Client: A loop arginine stands out at this site on the DUF2188 domain-containing protein from Thermoleophilaceae bacterium.

The target sequence is: MKAQTTLIYFGGSDTDPVWVNGTPEDIGASIQEASRARELLNASSPRGLDVRINPERVTFIRAGKDVEVPE

The starting nanobody is: QVQLQESGGGLVQAGGSLRLSCAASGSLFRKHEMGWYRQAPGKQRELVAAIASVGIPMYANSVKGRFTISRDNAANTVYLQMNSLKPEDTAVYYCNVYRRDESGSSTEYWGQGTQVTVSS

Predicted structure:
Amino acid sequence: MKAQTTLIYFGGSDTDPVWVNGTPEDIGASIQEASRARELLNASSPRGLDVRINPERVTFIRAGKDVEVPE
Amino acid sequence: QVQLQESGGGLVQAGGSLRLSCAASGSLFRKHEMGWYRQAPGKQRELVAAIASVGIPMYANSVKGRFTISRDNAANTVYLQMNSLKPEDTAVYYCNVYRRDESGSSTEYWGQGTQVTVSS
């Protein structure tokens, strides 16, 4: 089974993004909600790590590569 | 091209602390995610912590609250501070550079590893 992922950028396109599980639509909405709440966004990476993201530092997002997940 | 050298491993009693370092050579270190994996005898290698190029740390659930990853881009070095060590943390620890291009392809570079042994 494949799942969508998102690349989250904190600088220009020449920087490495942070890679997280979730569709760009869902991640974008979560970033907006975290920003309104003045909270960090909790996300997970496809590589199995947990990450906390400051939404105020995000410059843009885009779709990442789909990944295989166990069913 | 990136070359990685780990240091800081050793023998420590449970509850103790160690600080691992990984010195990287190469012009692109600052632009890439760095990580620490570990592999215990008879087990698969597992990712325990990573740090984005912009300094955002990421942790496996098994080490959250005990391990801290950090990076010093001026020194081309990544660190893993390991506190409250348990015998289960005994493993060879490997430093890793994870490079991902815009097409979604990825390349990894690995160090040779440093042994951490936690005695009960």

How do they meet?

Consultant: That is target Arg47, numbering sequentially along each chain, and binder Glu33, Tyr37, Leu47 and Tyr98 surround it. The binder's CDR2 lies against target Phe10 and the Leu49 to Val51 strand. All structures and binding outcomes here are computed rather than measured.

Client: What does Arg99Glu+Arg100Gly do in CDR3?

Consultant: It is predicted to bind worse than the start, our baseline. Binder Arg100 rested against target Leu7, while Arg99 had no steady partner. The variant has no reliable pose, so the cause is unclear.

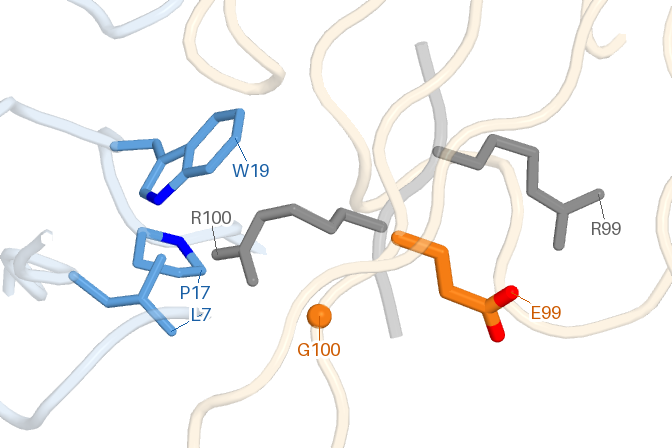
Arg99Glu+Arg100Gly, old side chains gray and new orange, with target Leu7, Pro17 and Trp19 in blue. The close-ups each come from a single predicted structure, whose polar contacts are dashed; the text goes by what most predictions agree on, which may be fewer bonds.

Client: And Ser53His+Tyr98Lys+Arg100Met?

Consultant: Predicted binding is reduced, with no dependable pose. Binder Tyr98 lay against target Arg47, where lysine could bring charge repulsion, but the mutations cannot be separated.

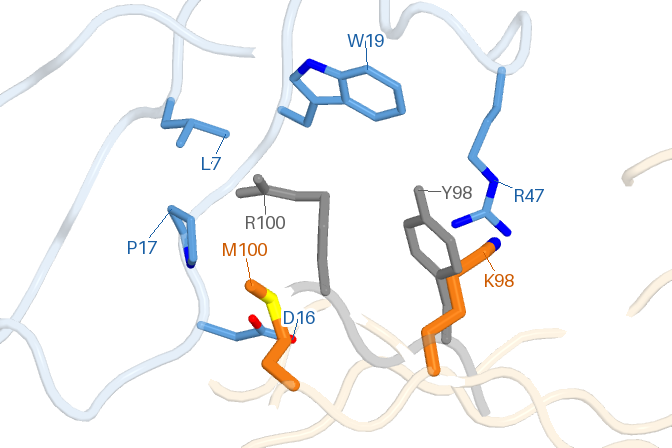
Tyr98Lys+Arg100Met, overlaid on the earlier pose, with target Leu7 and Arg47.

Client: What about Glu33Lys+Gly104Asn?

Consultant: The pair is predicted to destabilize the complex. Glu33 in CDR1 formed a salt bridge with target Arg47, while binder Gly104 only grazed target Lys65. Charge reversal may be responsible, though the new placement is uncertain.

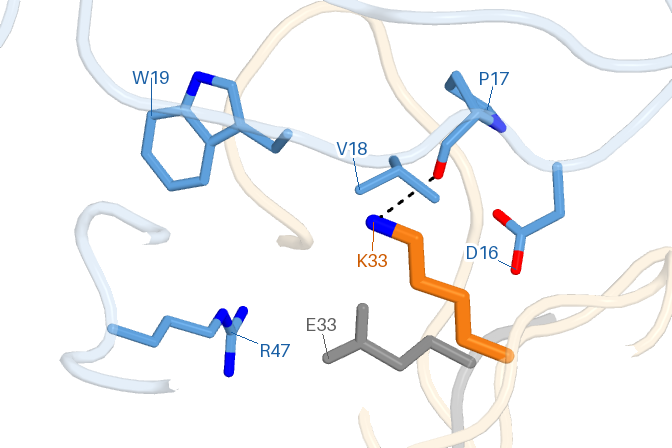
Glu33Lys with target Asp16 and Arg47.

Client: How does Ile56Ser+Tyr98Gly fare?

Consultant: It is predicted to diminish binding, and no convincing pose emerges. Binder Ile56 covered target Phe10 and Tyr98 met target Arg47, so shrinking both probably sacrifices packing.

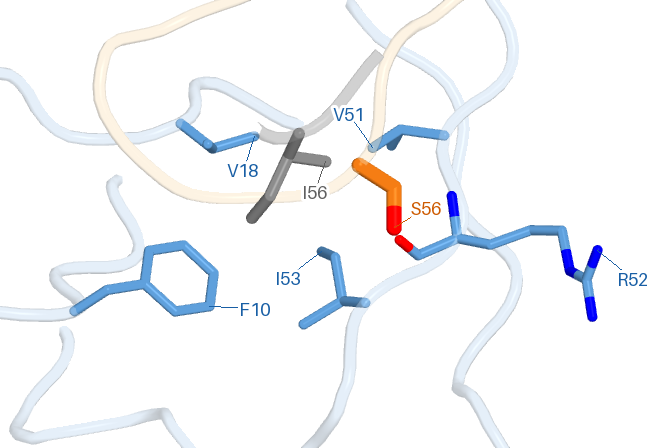
Ile56Ser, overlaid on the earlier pose, with target Phe10 and Val51.

Client: And Ser53Ala+Tyr59Glu, in CDR2?

Consultant: Predicted binding is essentially unchanged, so the baseline stays. Binder position 59 loses its backbone hydrogen bond to target Asp50. Perhaps in compensation, binder Ala53 settles against target Thr15, and binder Lys31 and His32 gain polar contacts with the target's Asp14 to Asp16 loop.

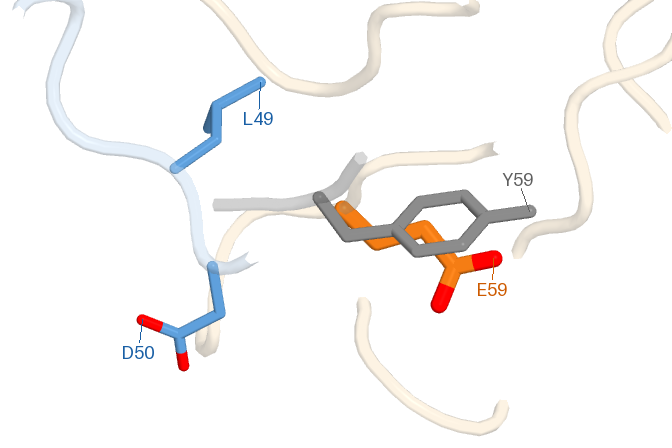
Tyr59Glu with target Leu49 and Asp50.

Client: What happens with Glu33Ser+Arg100Gly?

Consultant: It is predicted to bind far better and becomes the baseline. Binder Ser33 gives up the salt bridge to target Arg47 and hydrogen-bonds to target Asp16. Binder position 100 trades packing on target Leu7 for backbone hydrogen bonds to target Asp16 and Trp19. Binder Asp101 and Glu102 now reach target Pro17 and Trp19, respectively. Smaller side chains plausibly let CDR3 approach, and serine avoids placing an acid beside that aspartate. The glycine also appeared in the first round, so credit belongs to the pair.

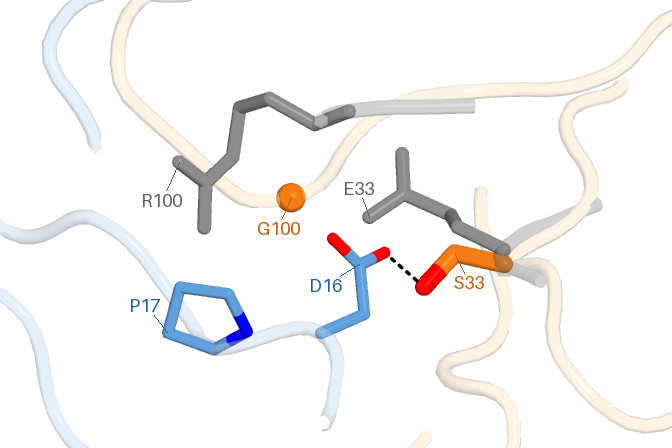
Glu33Ser+Arg100Gly, the old binder overlaid on the new pose, with target Asp16 and Pro17.

Client: From there, what about Glu102Pro+Ser106Thr?

Consultant: Predicted binding is sharply reduced. Binder Glu102 touched target Trp19 and Lys65, with a backbone hydrogen bond to target Arg47. Proline instead meets target Pro17, which binder Asp101 loses, suggesting a shifted loop. Binder position 106 has no steady contact either way, leaving its role unexplained.

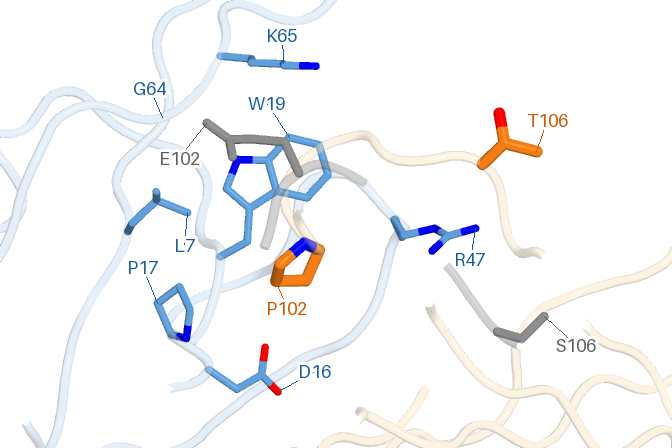
Glu102Pro+Ser106Thr with target Pro17, Trp19, Arg47 and Lys65.

Client: And Pro57Leu+Tyr98Arg+Ser103Leu?

Consultant: This is predicted to destabilize the complex greatly, leaving no trustworthy pose. Binder Pro57 was marginal, but Tyr98 and Ser103 both engaged target Arg47, which another arginine might repel.

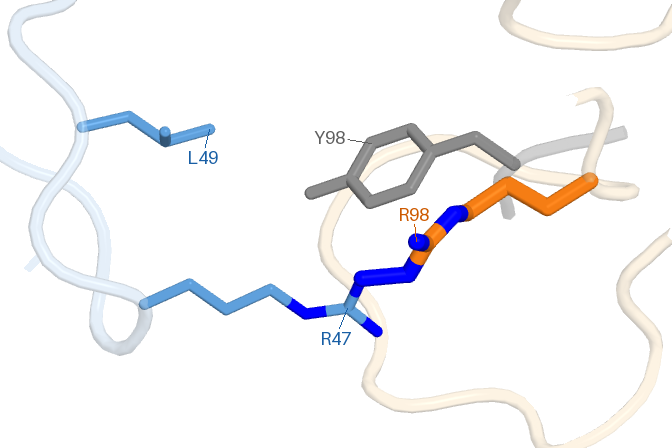
Tyr98Arg with target Arg47 and Leu49.

Client: What comes of Arg99Glu+Glu102Pro?

Consultant: Predicted binding is about the same, and neither mutation is kept. Binder position 99, previously just brushing target Asp16, gains a backbone hydrogen bond to target Arg47. Binder Pro102 stays on target Trp19, and Tyr98 adds target Leu49. The proline's effect seems to depend on its companions.

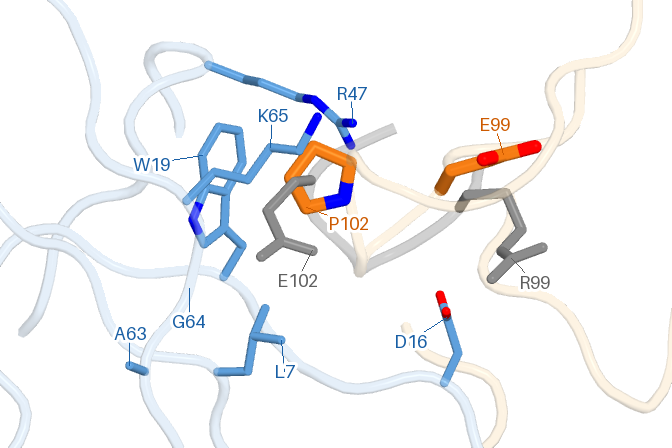
Arg99Glu+Glu102Pro with target Asp16, Trp19 and Arg47.

Client: How about Ser33Asn+Tyr98Glu+Glu102Ile?

Consultant: It is predicted to bind much worse. The binder's partners for target Asp16, Arg47 and Trp19 change together, and without a reliable pose none can be singled out.

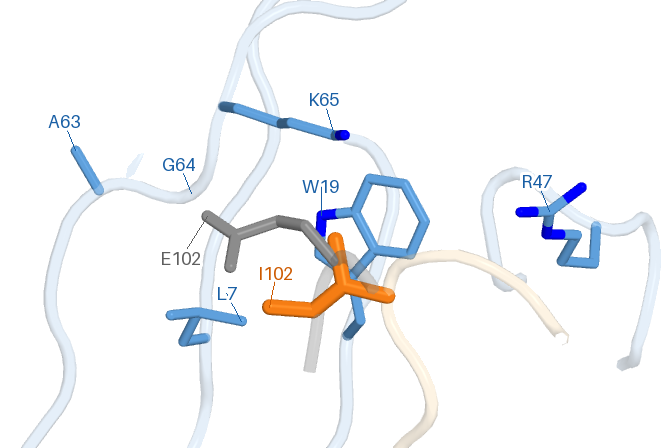
Glu102Ile with target Trp19, Arg47 and Lys65.

Client: And Val54Glu+Tyr59Arg+Asp101Trp?

Consultant: These are predicted to diminish binding severely, and the pose is unresolved. The old residues met target Phe10, Asp50 and Pro17, respectively. Glutamate may suit that phenyl ring poorly, and tryptophan could crowd CDR3.

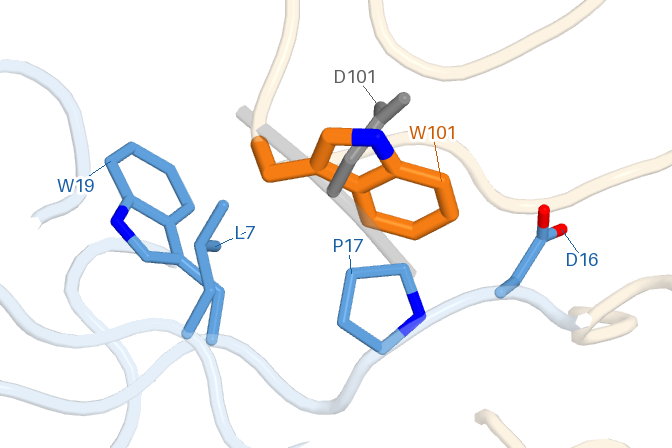
Asp101Trp with target Leu7, Pro17 and Trp19.

Client: What does Ser33Glu+Ala52Ser do?

Consultant: Predicted binding is greatly reduced. Binder Glu33 regains its salt bridge to target Arg47, but binder positions 33 and 100 lose their hydrogen bonds to target Asp16, and Asp101 leaves target Pro17. Binder Ser52 merely skims target Val18. The bridge seems a poor exchange for that network.

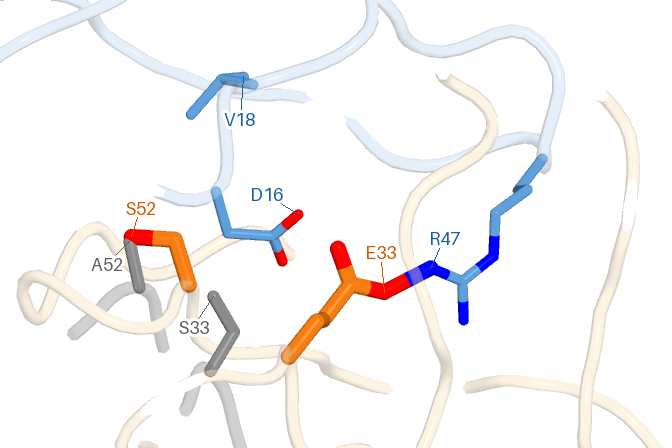
Ser33Glu+Ala52Ser with target Asp16, Val18 and Arg47.

Client: And Ser33Glu+Asp101Thr?

Consultant: This too is predicted to bind far worse, with no credible placement. The replaced residues held target Asp16 and Pro17. Two losses sharing binder Glu33 cast suspicion on it, though neither isolates it.

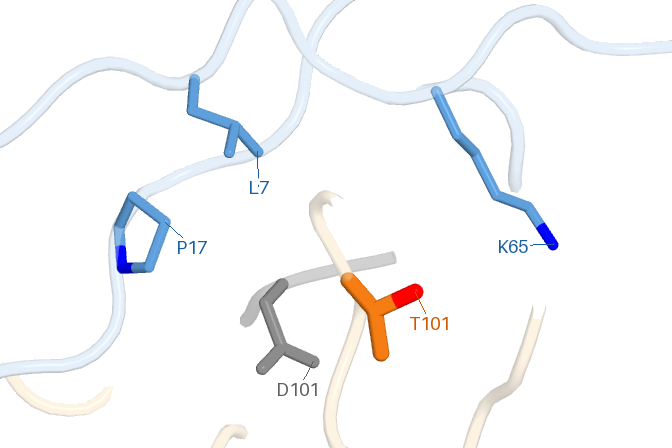
Asp101Thr with target Leu7, Pro17 and Lys65.

Client: What about Tyr59Asn+Gly100Ile+Gly104Ala?

Consultant: The trio is predicted to destabilize the complex markedly. Binder Asn59 preserves the backbone bond to target Asp50, but Ile100 loses both of glycine's hydrogen bonds. Binder Ile100 and Ala104 now lean on target Trp19, while Glu102 leaves it for a salt bridge with target Arg62. The branched isoleucine may hold the backbone away.

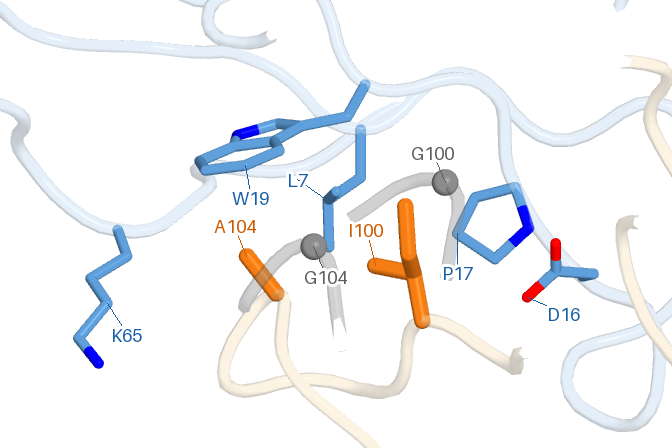
Gly100Ile+Gly104Ala, the old binder overlaid on the new pose, with target Asp16 and Trp19.

Client: How does Met58Phe+Arg99Glu turn out?

Consultant: Predicted binding drops steeply, and the pose is uncertain. Binder Met58 nestled among target Val18, Leu49 and Val51, where a rigid ring may fit badly. Arg99 hardly engaged the target and its mutation was tolerated alongside Glu102Pro, making phenylalanine the likelier cause.

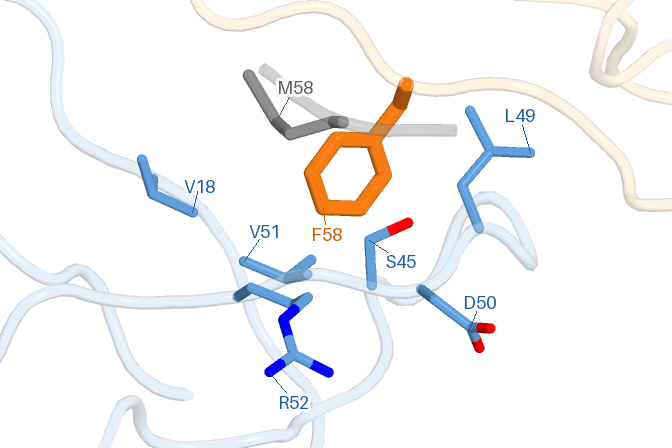
Met58Phe with target Val18, Leu49 and Val51.

Client: And Lys31Arg+Glu102Pro+Gly104Arg?

Consultant: This round is predicted to boost binding, and all three are kept. Binder Pro102 retains contact with target Trp19, and Arg99 gains a backbone hydrogen bond to target Arg47. Binder Arg31, like the lysine, only grazes target Asp16, while position 104 shifts from brushing target Arg47 to brushing target Ser13 through Thr15. Positive charge near this acidic loop and a stiffer CDR3 may help, but the contacts do not settle it.

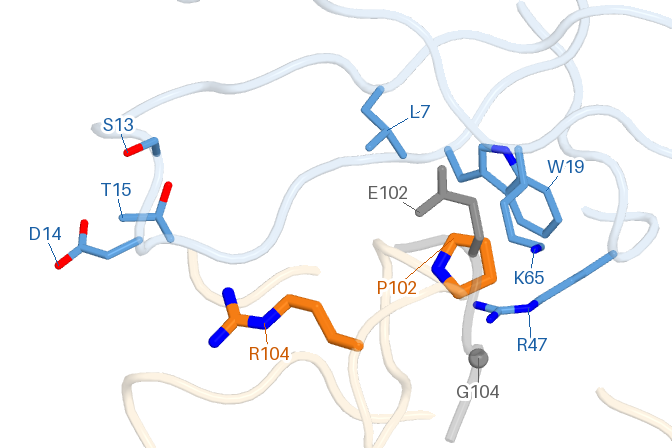
Glu102Pro+Gly104Arg with target Ser13, Asp14, Thr15 and Trp19.

Client: Which design is best overall?

Consultant: The one carrying Lys31Arg+Glu33Ser+Arg100Gly+Glu102Pro+Gly104Arg. It is predicted to bind far better than the start, with moderate confidence in its interface.

Its sequence is: QVQLQESGGGLVQAGGSLRLSCAASGSLFRRHSMGWYRQAPGKQRELVAAIASVGIPMYANSVKGRFTISRDNAANTVYLQMNSLKPEDTAVYYCNVYRGDPSRSSTEYWGQGTQVTVSS

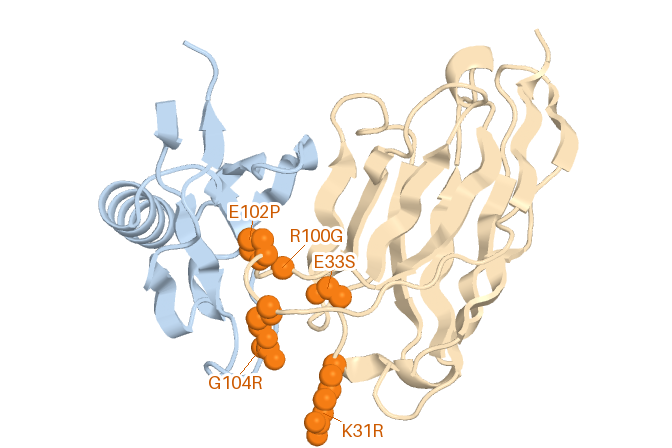
The final complex, target pale blue and binder pale orange, with side chains that differ from the start as orange spheres.

Client: What does this target want from a binder?

Consultant: The predictions favor small residues facing target Asp16: binder Ser33 together with Gly100. In that arrangement, binder Asp101 reaches target Leu7, Pro17 and Arg62, and Pro102 rests on target Trp19. They also favor keeping aromatic Tyr98 against target Arg47 and Leu49, since every variant replacing it fared worse, though always with other mutations.

Around CDR2, they favor hydrophobic Val54 and Ile56 on target Phe10, and flexible Met58 on target Leu49 and Val51. Target Asp50 is held by the binder's Tyr59 backbone and positively charged Lys64.

They argue against charge at binder position 33, bulk at 100 and a ring at 58. Because no mutation was made alone, these preferences are best applied as combinations.